Student: The target is a Cro/C1-type HTH DNA-binding domain-containing protein from Chitinophaga, possibly just one domain of it: MAAKKTGYETIKVLIEAGHIKQFEQIFDTVSRTNMAKDLGMNYQTFIYRLNRPVAFTLDQLFAIAKLVGVERRVIIDLVINQVDSKKRGKS

The starting design is a 69-residue minibinder: MSEKERILEWFDRFIEQAEDPESREVARELREIVAELEGENADEIARVLRRYFLRHLRERRRRRRRRAQ

In silico complex, binder last:
Amino acid sequence: MAAKKTGYETIKVLIEAGHIKQFEQIFDTVSRTNMAKDLGMNYQTFIYRLNRPVAFTLDQLFAIAKLVGVERRVIIDLVINQVDSKKRGKS
Amino acid sequence: MSEKERILEWFDRFIEQAEDPESREVARELREIVAELEGENADEIARVLRRYFLRHLRERRRRRRRRAQ
Repeated sequence: MAAKKTGYETIKVLIEAGHIKQFEQIFDTVSRTNMAKDLGMNYQTFIYRLNRPVAFTLDQLFAIAKLVGVERRVIIDLVINQVDSKKRGKS
Repeated sequence: MSEKERILEWFDRFIEQAEDPESREVARELREIVAELEGENADEIARVLRRYFLRHLRERRRRRRRRAQ
């Protein structure tokens, strides 16, 4: 557990337990500096995109899935849930 | 025909015509997700997923061209 440098295993467990349901929640418990580095992203660009999942590329989303240790579908579903939640407006 | 259904047909055509196995498999993954979409935002989410895919294709074409050069 402590061998991982950014808490990716914790994110995986929280996703699998249903505690992370929206894409932006992934970033609540990670080292954002280290995650940006692992994704090959400029830090300020990464921070700008945290709340805008559509600004990430599919390759970046797939890289997040790989870092966290979940299937690609799981990350895409989190993005969908966030888009759906923000657009619904609770109508 | 809803926009979600038009987007599903677009993915189906891409999958049929694609020569790149990676792009075809990603298209299948996204198509499956689009087919499962429900509710008032299904059309918008389908558009978002196709936009992700179109950007993916552009990025992949650039990488393949660089390797060929």

Where do they meet?

Tutor: On a mostly helical surface. The binder's second helix puts Val26 against target Phe62 and Ile33 against target Ile76, while its Glu29 and Glu36 pair with target Arg72 and Arg73. Its third helix covers target Val54, Leu58 and Ile80, and its loop residue Asn41 hydrogen-bonds to target Asp84. All structures and outcomes here are computed predictions, with no lab measurement behind them.

Student: Binder Glu36 has that salt bridge, and Arg55 hydrogen-bonds to the target's Val54 backbone. Good or bad for binding: p.Glu36Lys with p.Arg55Glu?

Tutor: Bad, in the prediction, so the start remains the running best. Lys36 puts a positive charge near target Arg73, and Glu55 has no lasting contact. Repulsion probably contributes, but the mutations aren't separated.

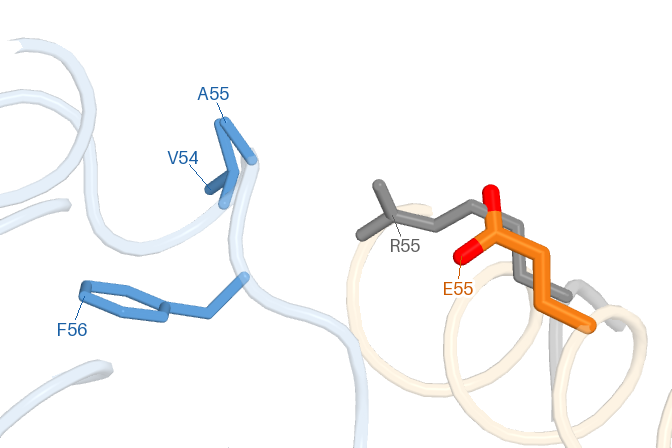
p.Arg55Glu, old side chain gray and new orange, with target Val54, Ala55 and Phe56 in blue. Only one of the repeated predictions is pictured each time, with dashes for its possible hydrogen bonds; only those that persist from model to model count as bonds in the text.

Student: Binder Glu59 has no regular partner on the target. Gain, loss or no change from p.Glu59Leu?

Tutor: A predicted gain, making this the running best. Leu59 rests against target Thr57, whose methyl group probably suits a nonpolar neighbor better than a charged one.

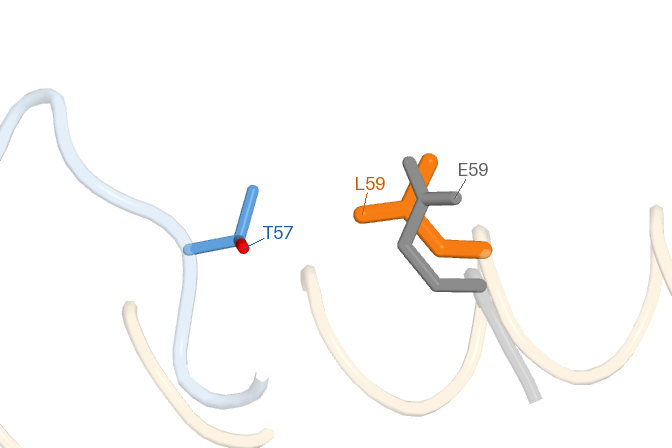
p.Glu59Leu beside target Thr57.

Student: Binder loop residue Leu37 touches target Ile80. Is p.Leu37Tyr beneficial, detrimental or neutral?

Tutor: Neutral, as modelled, so Leu37 stays. Tyrosine keeps that contact and hydrogen-bonds to target Asp84, but the new bond may only replace one to water.

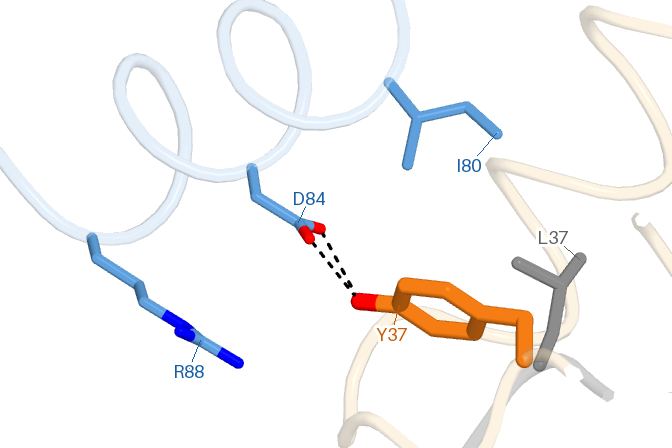
p.Leu37Tyr with target Ile80, Asp84 and Arg88.

Student: Binder Glu29 pairs with target Arg72, while loop residue Glu40 has no steady partner. Are p.Glu29Asp and p.Glu40Lys together good or bad for binding?

Tutor: Predicted to be very bad. The binder can't be placed reliably, so new contacts are unknown. Aspartate may be too short for the salt bridge, though the charge reversal at 40 could also matter.

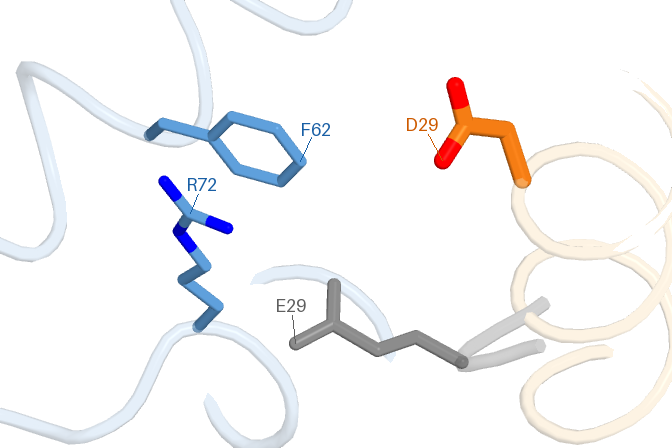
p.Glu29Asp overlaid on the earlier pose, with target Phe62 and Arg72.

Student: Binder Leu30 grazes target Leu58 and Ile76, and binder Val48 grazes target Val54 and Val83. Gain, loss or no change from p.Leu30Val with p.Val48Pro?

Tutor: A large predicted loss, with no dependable placement. Proline probably disrupts the third helix, and valine may fill the space at 30 poorly. Either could be responsible.

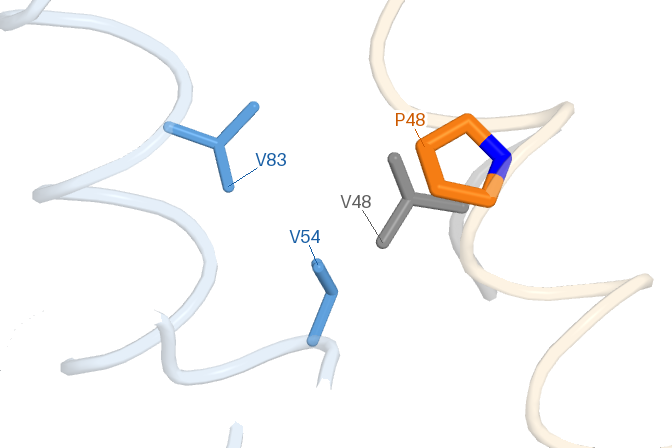
p.Val48Pro overlaid on the earlier pose, with target Val54 and Val83.

Student: Binder Leu59 lies against target Thr57. Which label fits p.Leu59Ala: beneficial, detrimental or neutral?

Tutor: Detrimental, by prediction. The contact disappears, suggesting that this position needs reach as well as nonpolar character.

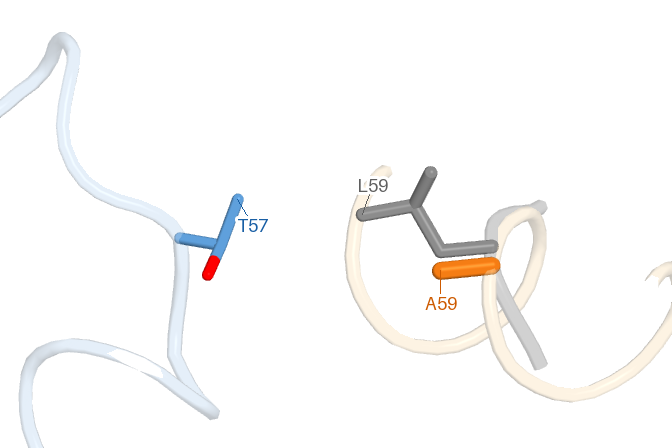
p.Leu59Ala beside target Thr57.

Student: Binder Arg47 makes no stable contact. Binder Arg55 now sits near target Arg49, touches target Thr57 and hydrogen-bonds to the target's Ala55 backbone. Good or bad: p.Arg47Trp with p.Arg55Leu?

Tutor: Very bad for predicted binding, leaving the arrangement uncertain. Losing Arg55's contacts may outweigh relief from the neighboring positive charge, or the bulky tryptophan may interfere.

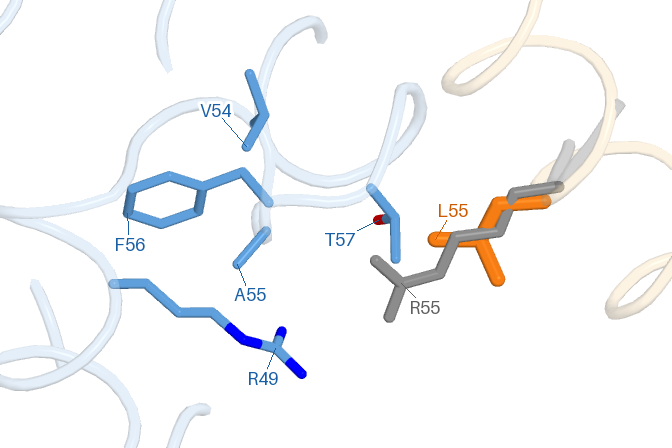
p.Arg55Leu with target Arg49, Val54, Ala55, Phe56 and Thr57.

Student: Binder Leu37 touches target Ile80, and binder Glu44 has no steady contact in the running best. Gain, loss or no change from p.Leu37Ile with p.Glu44Thr?

Tutor: Essentially no predicted change, so neither is kept. Ile37 loses its contact while Thr44 meets target Lys87. These may offset each other, or both may matter little.

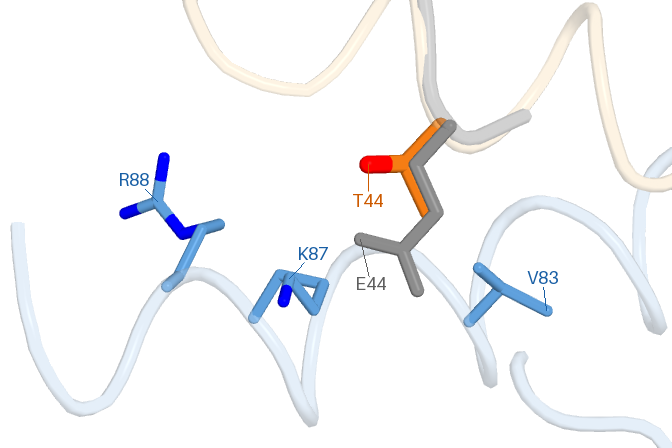
p.Glu44Thr with target Val83, Lys87 and Arg88.

Student: Binder Leu30 only brushes target Leu58 and Ile76. Is p.Leu30Tyr beneficial, detrimental or neutral?

Tutor: Strongly detrimental in the prediction, with no trustworthy pose. A large ring with a polar hydroxyl probably doesn't fit this nonpolar spot. Light contact with the target needn't mean spare room.

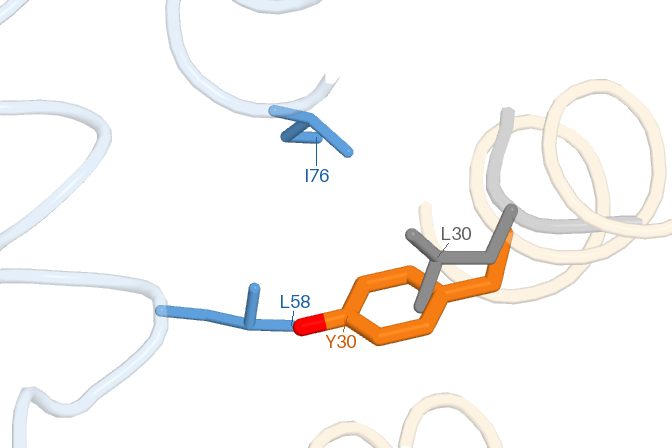
p.Leu30Tyr overlaid on the earlier pose, with target Leu58 and Ile76.

Student: Binder Glu44 lacks a steady partner, and Arg63 forms a salt bridge to target Asp59. Good or bad: p.Glu44Lys with p.Arg63Met?

Tutor: Neither, as computed, and the running best stands. Lys44 touches target Val83 and hydrogen-bonds to its backbone, while Met63 gives up the bridge. That bridge may be dispensable, or its loss compensated.

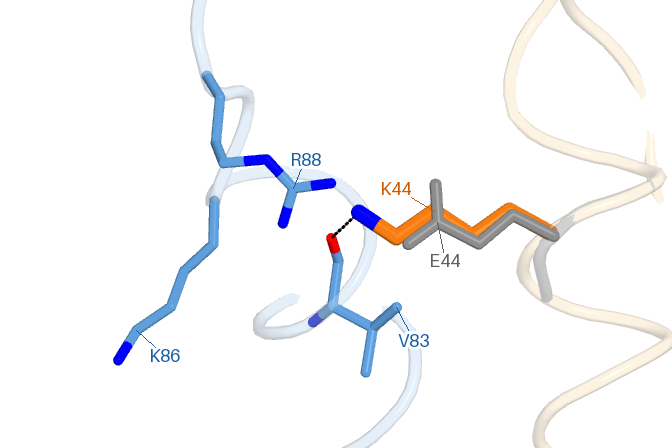
p.Glu44Lys with target Val83, Lys86 and Arg88.

Student: Binder Phe53 makes glancing contact with target Leu58. Gain, loss or no change from p.Phe53Ala?

Tutor: A predicted loss. Alanine still grazes that leucine, and binder Val48 gains contact with target Val54, so the contacts don't explain it. The ring may support the binder's own fold.

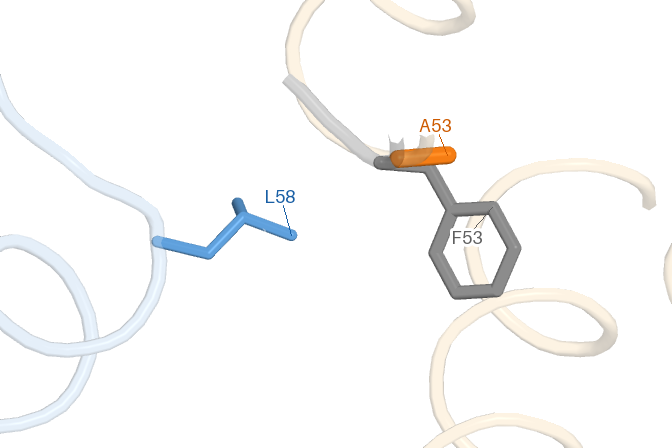
p.Phe53Ala beside target Leu58.

Student: Binder Tyr52 hydrogen-bonds to the backbone of target Pro53 and Val54, and touches target Val54, Thr57, Leu58, Leu61 and Val79. Binder Leu59 meets target Thr57. Beneficial, detrimental or neutral: p.Tyr52Phe with p.Leu59Ile?

Tutor: Predicted neutral, and not carried forward. Phe52 loses both hydrogen bonds but retains most of the packing, and Ile59 still reaches the threonine. The hydroxyl seems unnecessary.

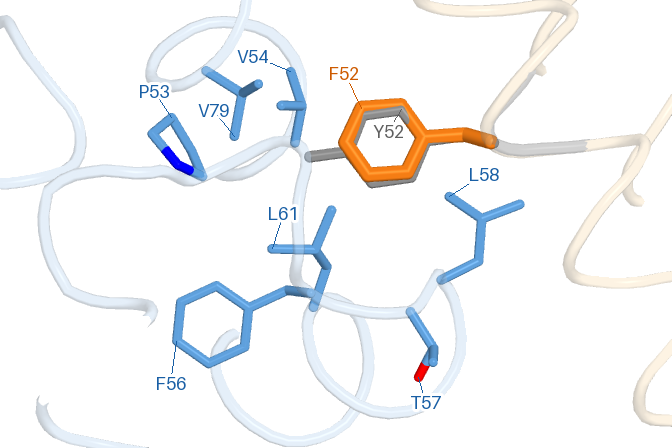
p.Tyr52Phe among target Pro53, Val54, Leu58, Leu61 and Val79.

Student: Binder Ile33 lies against target Arg73 and Ile76, and binder Glu44 remains unpartnered. Good or bad: p.Ile33Val with p.Glu44Gln?

Tutor: Neither, in the prediction, so both are left behind. Val33 holds both contacts and Gln44 touches target Lys87. A slightly smaller branched residue apparently suffices at 33.

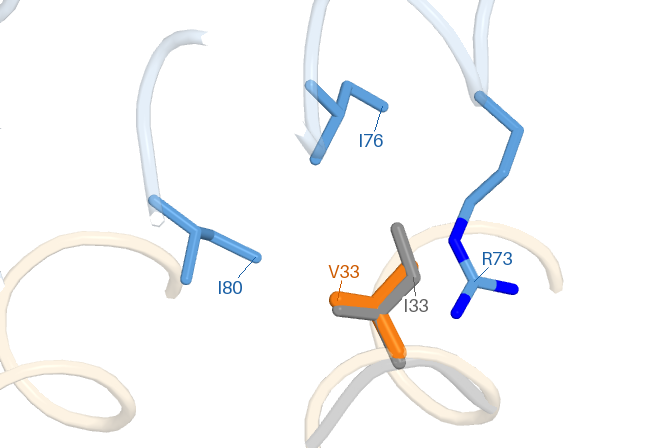
p.Ile33Val with target Arg73, Ile76 and Ile80.

Student: Binder Glu29 pairs with target Arg72, and binder Leu30 skims target Leu58 and Ile76. Gain, loss or no change from p.Glu29Gln with p.Leu30Phe?

Tutor: A large computed loss, without a reliable pose. Glutamine lacks the charge for a salt bridge, and phenylalanine may crowd position 30, as suspected for tyrosine. Their shares are unknown.

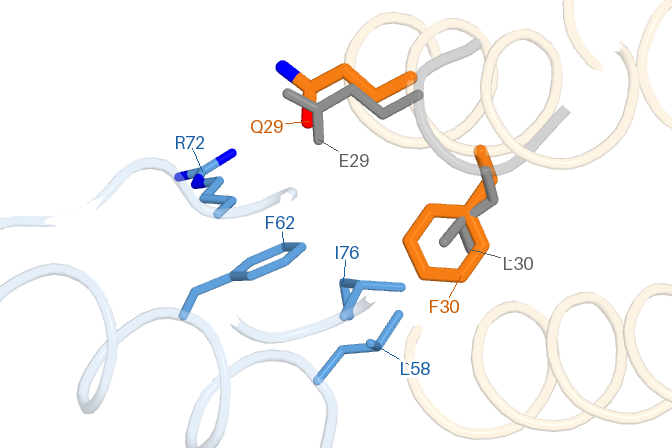
p.Leu30Phe and p.Glu29Gln with target Leu58, Phe62, Arg72 and Ile76.

Student: Binder Glu44 has no lasting contact, while Tyr52 has its two backbone hydrogen bonds and broad packing around target Leu58. Beneficial, detrimental or neutral: p.Glu44Phe with p.Tyr52Met?

Tutor: Beneficial, as predicted, and both join Leu59 in the running best. Phe44 lies against target Val83 and Lys87, Met52 against target Val54 and Leu58, and binder Val48 now settles onto target Val54. Flexible methionine may fit this nonpolar patch better despite touching fewer residues, but neither mutation is isolated.

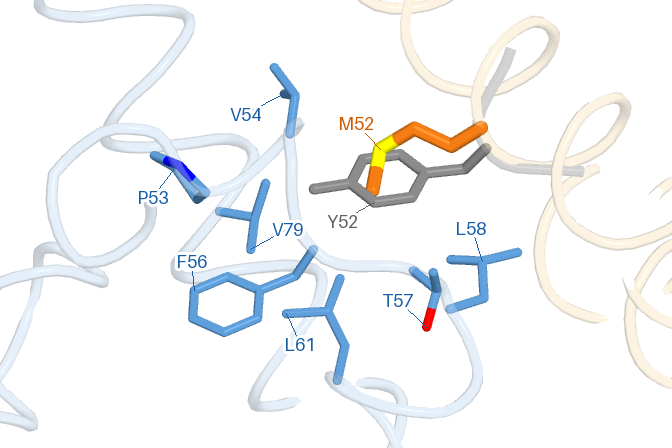
p.Tyr52Met among target Pro53, Val54, Leu58, Leu61 and Val79.

Student: Binder Phe44 now touches target Val83 and Lys87. Good or bad for binding: p.Phe44Asp?

Tutor: Neither, as modelled, so Phe44 stays. Aspartate keeps only the lysine contact. The ring seems unimportant, which points indirectly to Met52 in the preceding gain.

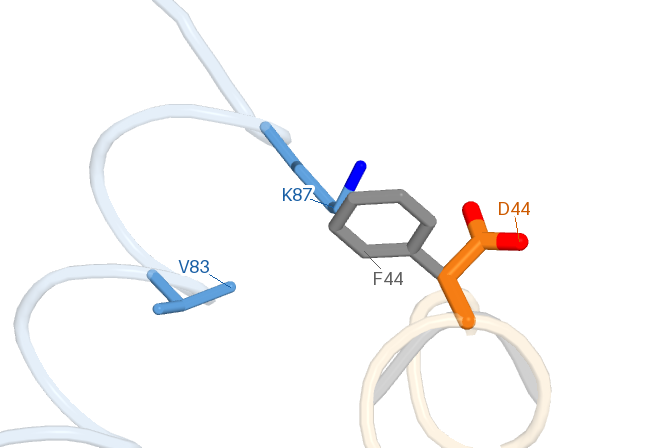
p.Phe44Asp with target Val83 and Lys87.

Student: Binder Arg51 has no consistent contact with the target. Gain, loss or no change from p.Arg51Thr?

Tutor: No real change is predicted, and Arg51 stays. Threonine finds no partner either, so the position probably lies outside the interface.

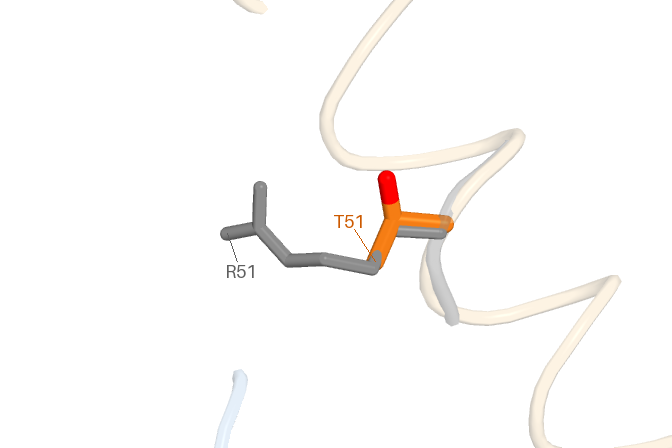
p.Arg51Thr, with no target residue near enough to draw.

Student: Which design is best overall?

Tutor: The one carrying p.Glu44Phe, p.Tyr52Met and p.Glu59Leu. It is predicted to be far better than the start, with a confidently modelled interface: MSEKERILEWFDRFIEQAEDPESREVARELREIVAELEGENADFIARVLRRMFLRHLRLRRRRRRRRAQ

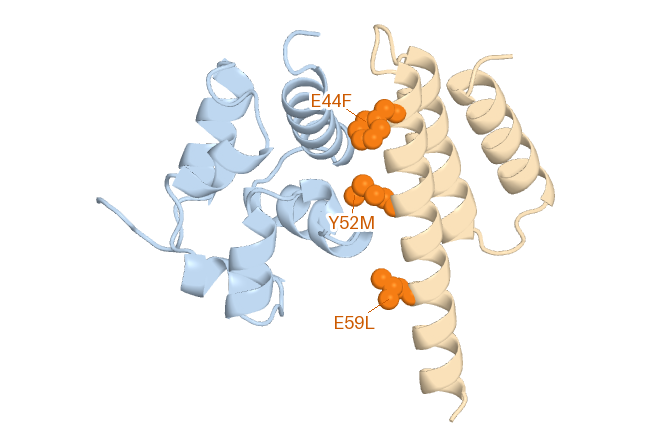
The final complex, target pale blue and binder pale orange, with side chains that differ from the start as orange spheres.

Student: What does this target want from a binder?

Tutor: The predictions favor nonpolar side chains along the third helix: leucine, or probably isoleucine, at 59 to reach target Thr57, and Val48 and Met52 over the target's Val54 and Leu58 patch. Isoleucine or valine at binder 33 covers target Ile76. Binder Val26, Asn41, Ile45, Leu49 and His56 also make contacts, though no variant tests them.

They also favor keeping binder Glu29 and Glu36 opposite target Arg72 and Arg73, and binder Arg55 against the target's backbone, though that evidence comes from paired mutations. Binder Leu30 and Phe53 are worth keeping despite their light contacts, whereas 44 accepts many side chains. They disfavor aromatic rings at 30, alanine at 53 or 59, and probably proline within the third helix or a positive charge facing target Arg73.